# Mutating a nanobody against Excise

The target was Excise, a protein from Bippervirus.

Target sequence: MTDTTATTSDPPEPELTARQAAAEFGVPQRVFQYAAQRGLIPNRRVGNAYLLNRSGCAAYATAYRSRRRDRAAS

Starting nanobody: EVQLVESGGGLVQAGGSLRLSCVASGITLRNSVNAWYRQPPGNERDWVATIALDYIFYADSVKGRFTVSRDNAKNTLYLQMNSLEPEDTATYYCWDDDYKIWGQGTLVTVSS

Predicted structure:
Amino acid sequence: MTDTTATTSDPPEPELTARQAAAEFGVPQRVFQYAAQRGLIPNRRVGNAYLLNRSGCAAYATAYRSRRRDRAAS
Amino acid sequence: EVQLVESGGGLVQAGGSLRLSCVASGITLRNSVNAWYRQPPGNERDWVATIALDYIFYADSVKGRFTVSRDNAKNTLYLQMNSLEPEDTATYYCWDDDYKIWGQGTLVTVSS
Repeated sequence: MTDTTATTSDPPEPELTARQAAAEFGVPQRVFQYAAQRGLIPNRRVGNAYLLNRSGCAAYATAYRSRRRDRAAS
Repeated sequence: EVQLVESGGGLVQAGGSLRLSCVASGITLRNSVNAWYRQPPGNERDWVATIALDYIFYADSVKGRFTVSRDNAKNTLYLQMNSLEPEDTATYYCWDDDYKIWGQGTLVTVSS
């Protein structure tokens, strides 16, 4: 079954706080907090903080930067 | 005018399949972050899936059964739903994260 576009994984993904994601991917911390609040990045809450799936942060950050570049180019 | 229009919902028997479409007007879906959400009757709107560039994430409850795709030439987001169960009954909404807009929703009812 190679037609599925989603990657299936058994091991849990590393998790990042919004601050850690911002540091790693160079995107403002508030952007990751927003994405977590909306469910756009897989996440869970621990106390008052979000723990976000690292792969999700990477993909979201890449799309965020691409939107800025495409908007400027058009 | 910027809008998203969902279609493809309907009544289907358990085990069946449906494909939902979300056609965008006034915006370009390419390179945007798009998502599907669903709102079961009497419940809150739940996240279903996200597509960001070539990367796609699914809620655990739909992994392996639902597939998101995007056709940039038709400016359309798709949700292929297979192996449907009564618990999938909901109004399905598409979302564009660049413009922060929802579609009107399309109702999916899965009967046993």

Residues are numbered sequentially along each chain, not by an antibody convention. All structures here were modelled, so every effect on binding is a prediction, not a measurement.

The nanobody's framework residues Y37 and W47, with T50 of CDR2, hydrogen-bonded to the target's backbone from R38 to L40. Its V33 rested on target Y60, while CDR2 reached target P42 and the helix around A59. In CDR3, D97 hydrogen-bonded to target Y34 and Y60, and D97 and D98 formed salt bridges with target R67 and R71, respectively.

## F to V at position 57

This CDR2 mutation was expected to hurt. The phenylalanine had lain against target P42 and G56, whereas valine gave no reliable pose. A short, branched side chain probably could not replace the flat ring.

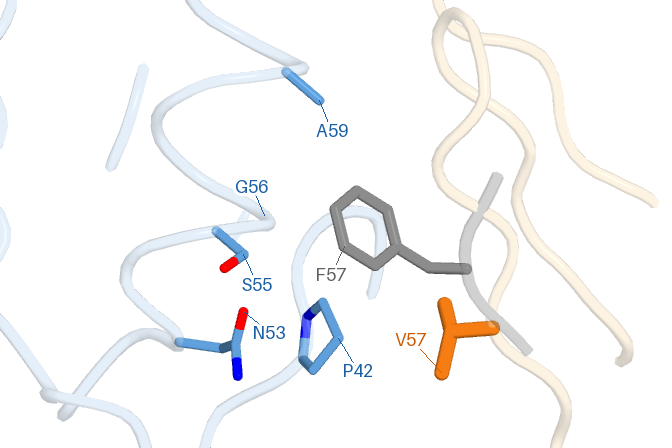
F to V at position 57 near target P42 and G56, with the old side chain gray, the new one orange and target residues blue. Dashes in these pictures mark polar contacts in a single prediction; only those that persist from model to model count as bonds in the text.

## A to I at position 52 and D to I at position 98

The variant was a better predicted binder and became the current lead. I52 pressed against target A59 and Y60, where alanine had only grazed A59. I98 gave up the salt bridge to target R71 but hydrogen-bonded to it through the backbone and still lay against R67. Added nonpolar contact may have outweighed the lost charge pair, though neither mutation was tested alone.

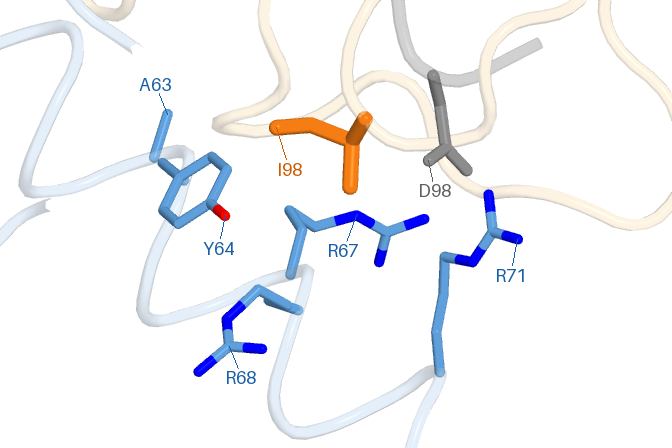
D to I at position 98, with target Y64, R67 and R71.

## A to Y at position 35 and Y to W at position 55

These mutations were expected to hurt badly, and no dependable pose emerged. Nanobody A35 had brushed target L40, and Y55 had rested on target S55 and A59. Either larger side chain might have crowded the interface.

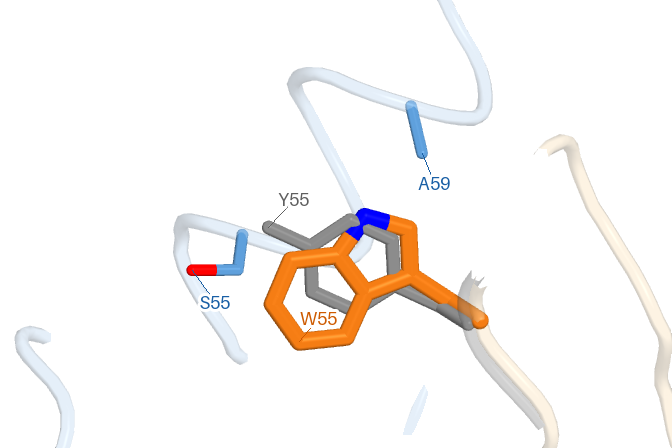
Y to W at position 55, laid onto the earlier design's pose beside target S55 and A59.

## L to I at position 53

Predicted binding stayed about level, so leucine remained. Isoleucine contacted target T62 and A63 instead of A59 and T62, apparently trading one nonpolar contact for a similar one.

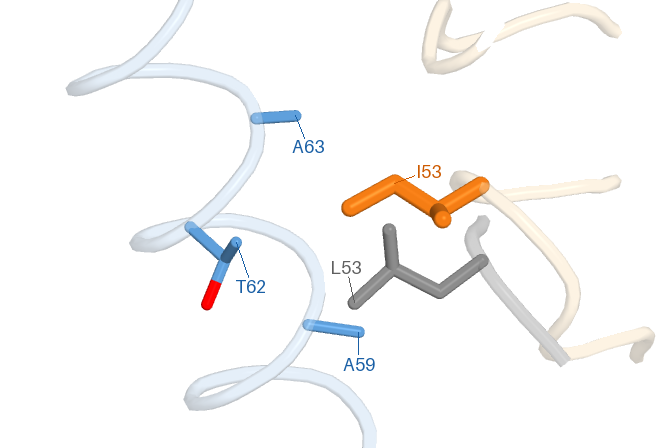
L to I at position 53, with target A59, T62 and A63.

## N to D at position 31

This CDR1 mutation made no real predicted difference and was dropped. Both side chains merely skimmed target A63, leaving the new charge without an evident partner.

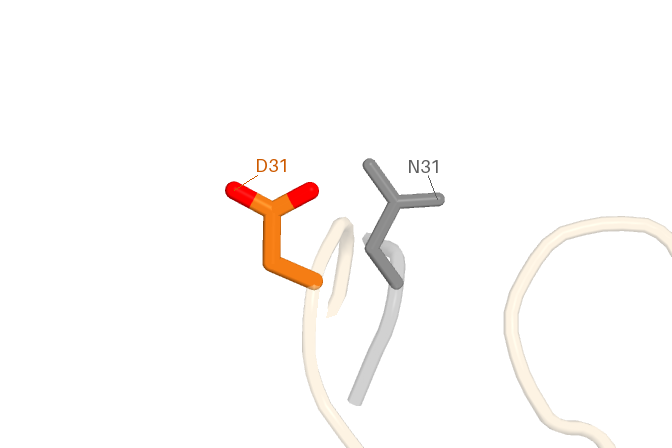
N to D at position 31, with no target residue near enough to draw.

## F to Y at position 57 and Y to D at position 99

Together these were expected to help, and both entered the current lead. Y57 kept a ring on target P42, though it left G56. Y99 had hardly reached target R71, but D99 formed salt bridges with R67 and R71. Charge pairing plausibly contributed, although the mutations' effects were not separated.

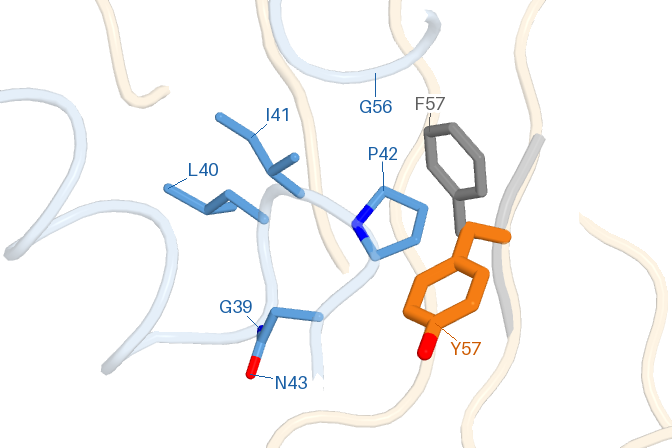
F to Y at position 57, with target G39 through N43 and G56.

## S to I at position 32 and W to E at position 95

The result was a far poorer predicted binder. Both original residues had touched the target only lightly. Now I32 and nearby I27 met target R67, and E95 formed a salt bridge with target R38. These gains did not explain the decline; perhaps the tryptophan had supported the nanobody's own structure.

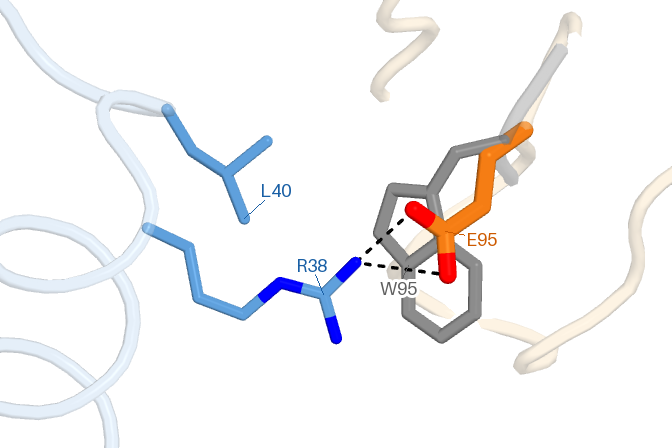
W to E at position 95, with target R38 and L40.

## L to Y at position 29 and Y to D at position 57

This pair was expected to hurt greatly and yielded no trustworthy pose. Nanobody L29 had made no lasting target contact, whereas Y57 had covered target P42. Replacing that ring with a small, charged group was the likelier cause.

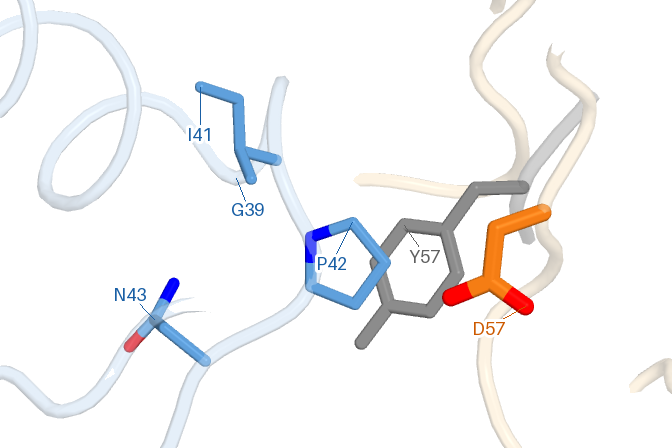
Y to D at position 57, with target G39, I41, P42 and N43.

## I to A at position 52 and Y to I at position 58

A better predicted binder resulted and took over as the current lead. The restored A52 kept target A59 but lost Y60, so isoleucine there was not essential. Neither residue at position 58 held a steady target contact, but neighbouring Y57 gained one with target I41, suggesting an indirect adjustment of CDR2.

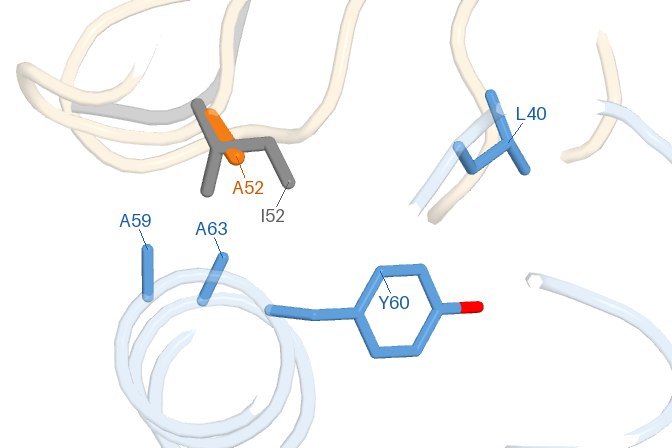
I to A at position 52, with target L40, A59, Y60 and A63.

## S to N at position 32 and Y to W at position 57

The variant was a much poorer predicted binder. N32, like serine, barely reached the target. W57 contacted target P42 and G56, losing tyrosine's contacts with G39 and I41. The larger ring may have fitted this loop badly, though N32 could share the blame.

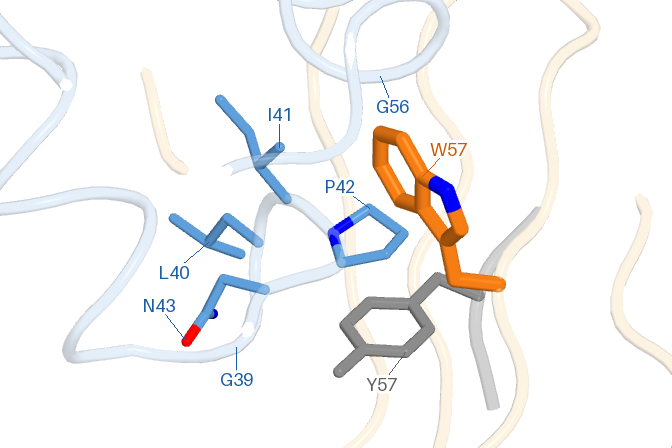
Y to W at position 57, with target G39 through N43 and G56.

## Y to P at position 55 and Y to S at position 57

Removing both tyrosines was expected to hurt severely, and no credible pose remained. Y55 had spanned target P42, S55, G56 and A59 and hydrogen-bonded to target N53, while Y57 had covered target G39, I41 and P42. The smaller replacements probably left this surface bare, and proline may have distorted CDR2.

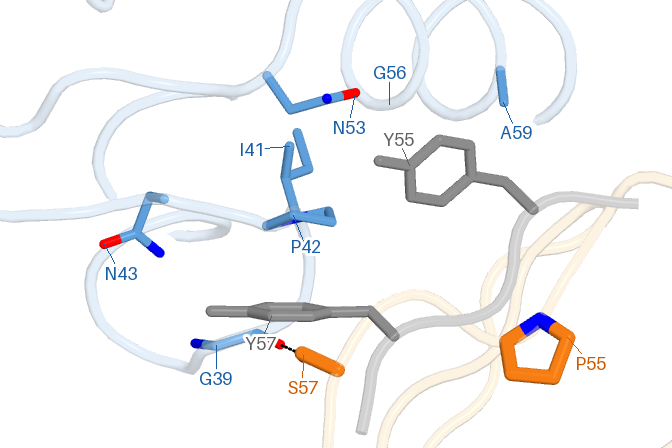
Y to P at position 55 and Y to S at position 57, with target I41, P42, N53 and A59.

## Y to L at position 55

The expected effect was roughly neutral, and tyrosine stayed. Leucine lost the hydrogen bond and only grazed target S55 and G56. Tyrosine's many contacts thus seemed to overstate its importance in this design.

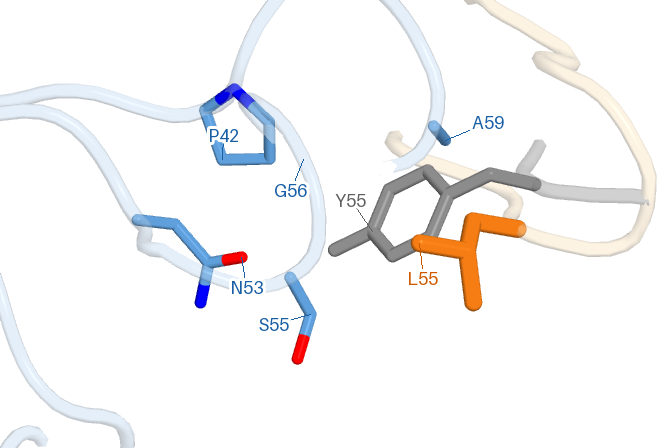
Y to L at position 55, with target P42, N53, S55, G56 and A59.

## Y to F at position 55 and Y to L at position 57

This combination was a far poorer predicted binder. F55 lacked the hydrogen bond but packed broadly on target L40 through P42, G56 and A59. L57 kept target I41 and P42 but lost G39. Since position 55 had tolerated leucine, suspicion fell mainly on position 57.

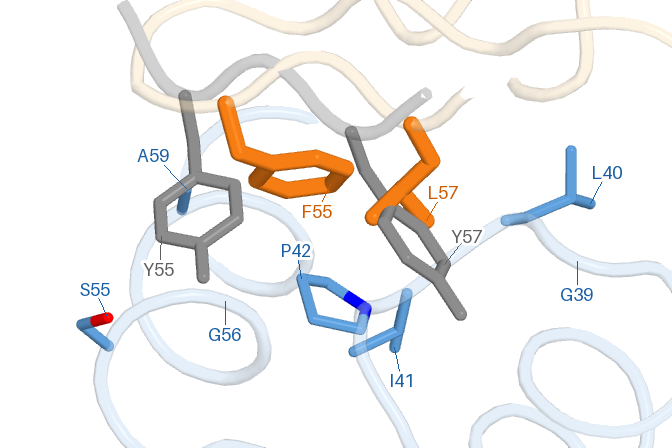
Y to F at position 55 and Y to L at position 57, with target G39 through P42 and A59.

## Y to I at position 57

Even alone, this mutation was expected to hurt heavily. I57 retained target I41 and P42 but lost G39, while nanobody Y55 shifted toward target L40. Being nonpolar was apparently not enough at position 57; the ring's shape and reach seemed to matter.

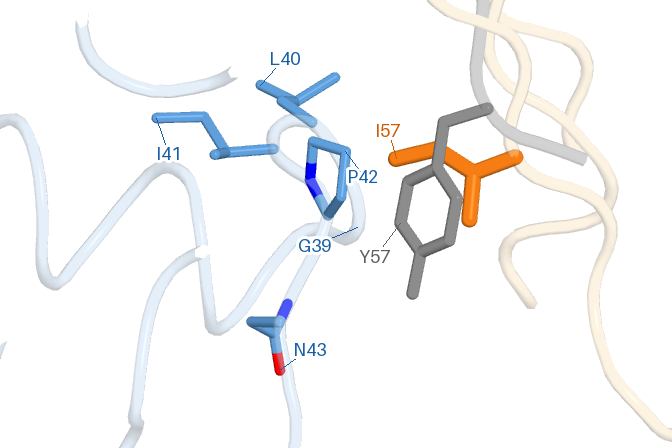
Y to I at position 57, with target G39 through N43.

## D to G at position 54

Glycine was expected to help and joined the current lead. Neither residue contacted the target steadily. However, nanobody Y55 left target S55, settled against L40 and I41, and hydrogen-bonded to the L40 backbone, while nanobody L53 lost target T62. Glycine may have let CDR2 turn more comfortably. A similar Y55 shift had accompanied isoleucine at position 57, so that shift alone was no guarantee.

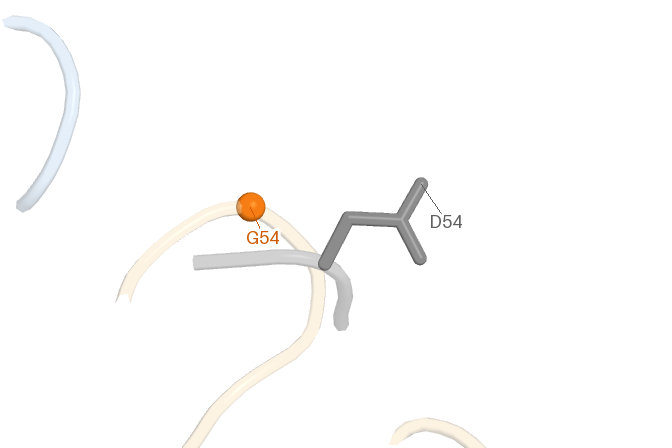
D to G at position 54, with no target residue near enough to draw.

## D to I at position 97 and D to W at position 99

These CDR3 mutations were expected to hurt sharply, leaving no convincing pose. D97 had packed against target L40 and Y60 and hydrogen-bonded to Y60, while D99 by now only brushed target R67 and R71. Losing that bond, or the negative charge near the arginines, may have been responsible.

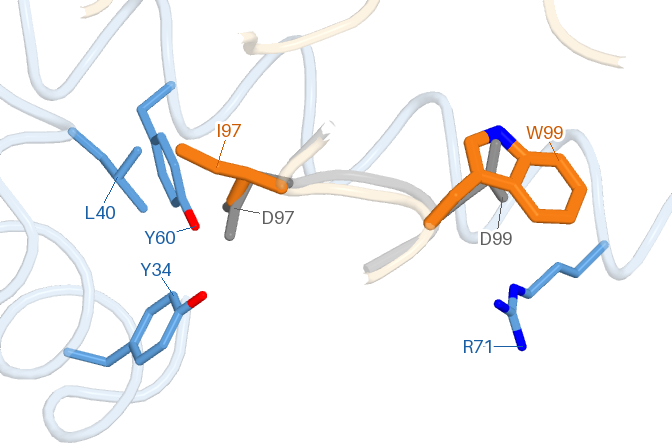
D to I at position 97 and D to W at position 99, laid onto the earlier design's pose near target Y34, L40, Y60 and R71.

## L to Y at position 53 and Y to F at position 55

The pair made a much poorer predicted binder. Y53 gained target T62 and A63, where leucine had only skimmed A59. F55, lacking a hydroxyl, lost the bond to target L40 and kept packing only against target S55 and G56. Either mutation could have drawn CDR2 away from the target's loop.

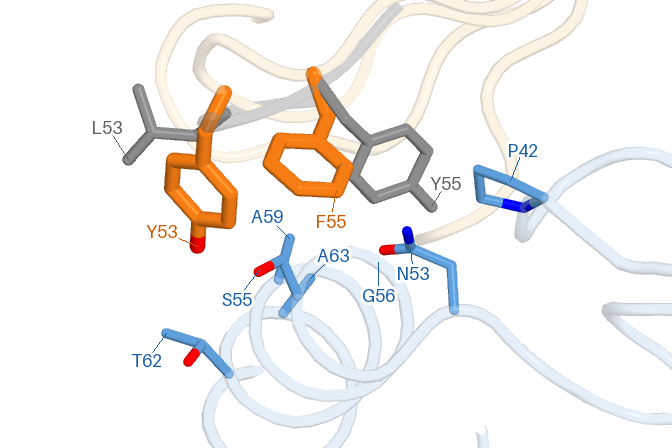
L to Y at position 53 and Y to F at position 55, with target P42, S55, G56, T62 and A63.

## The final design and what the target wants

The best design was the variant that introduced G54, and it also carried Y57, I58, I98 and D99. It was a far better predicted binder than the start, although its modelled interface was only moderately confident.

Final nanobody: EVQLVESGGGLVQAGGSLRLSCVASGITLRNSVNAWYRQPPGNERDWVATIALGYIYIADSVKGRFTVSRDNAKNTLYLQMNSLEPEDTATYYCWDDIDKIWGQGTLVTVSS

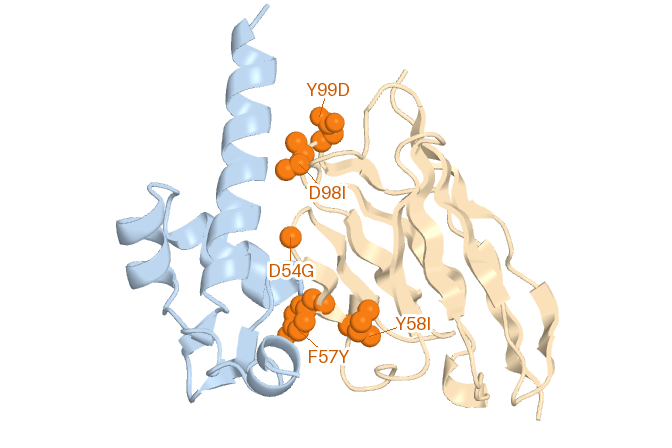
The final complex, with the target pale blue, the nanobody pale orange and side chains that differ from the start as orange spheres.

The predictions favored a binder that follows the target's backbone from R38 to N43, hydrogen-bonding through Y37, W47, T50, Y55 and Y57. The first three were never mutated, nor was V33, which covered target L40 and Y60. Position 57 gave the clearest preference: a tyrosine ring over target G39, I41 and P42. Small or aliphatic replacements fared poorly, as did the variant with tryptophan. Position 55 tolerated leucine in an earlier lead, but tyrosine beside a glycine at position 54 did best.

Along the target's helix, the models favored D97 bonded to Y60, a nonpolar I98 against A63 and R67, and an acidic residue at position 99 near the arginines. The nanobody's K100 remained near the like charge of target R67, a possible weakness. Variants with added bulk at positions 35 or 53, or without W95, were best avoided, although each carried a second mutation that may have done the damage.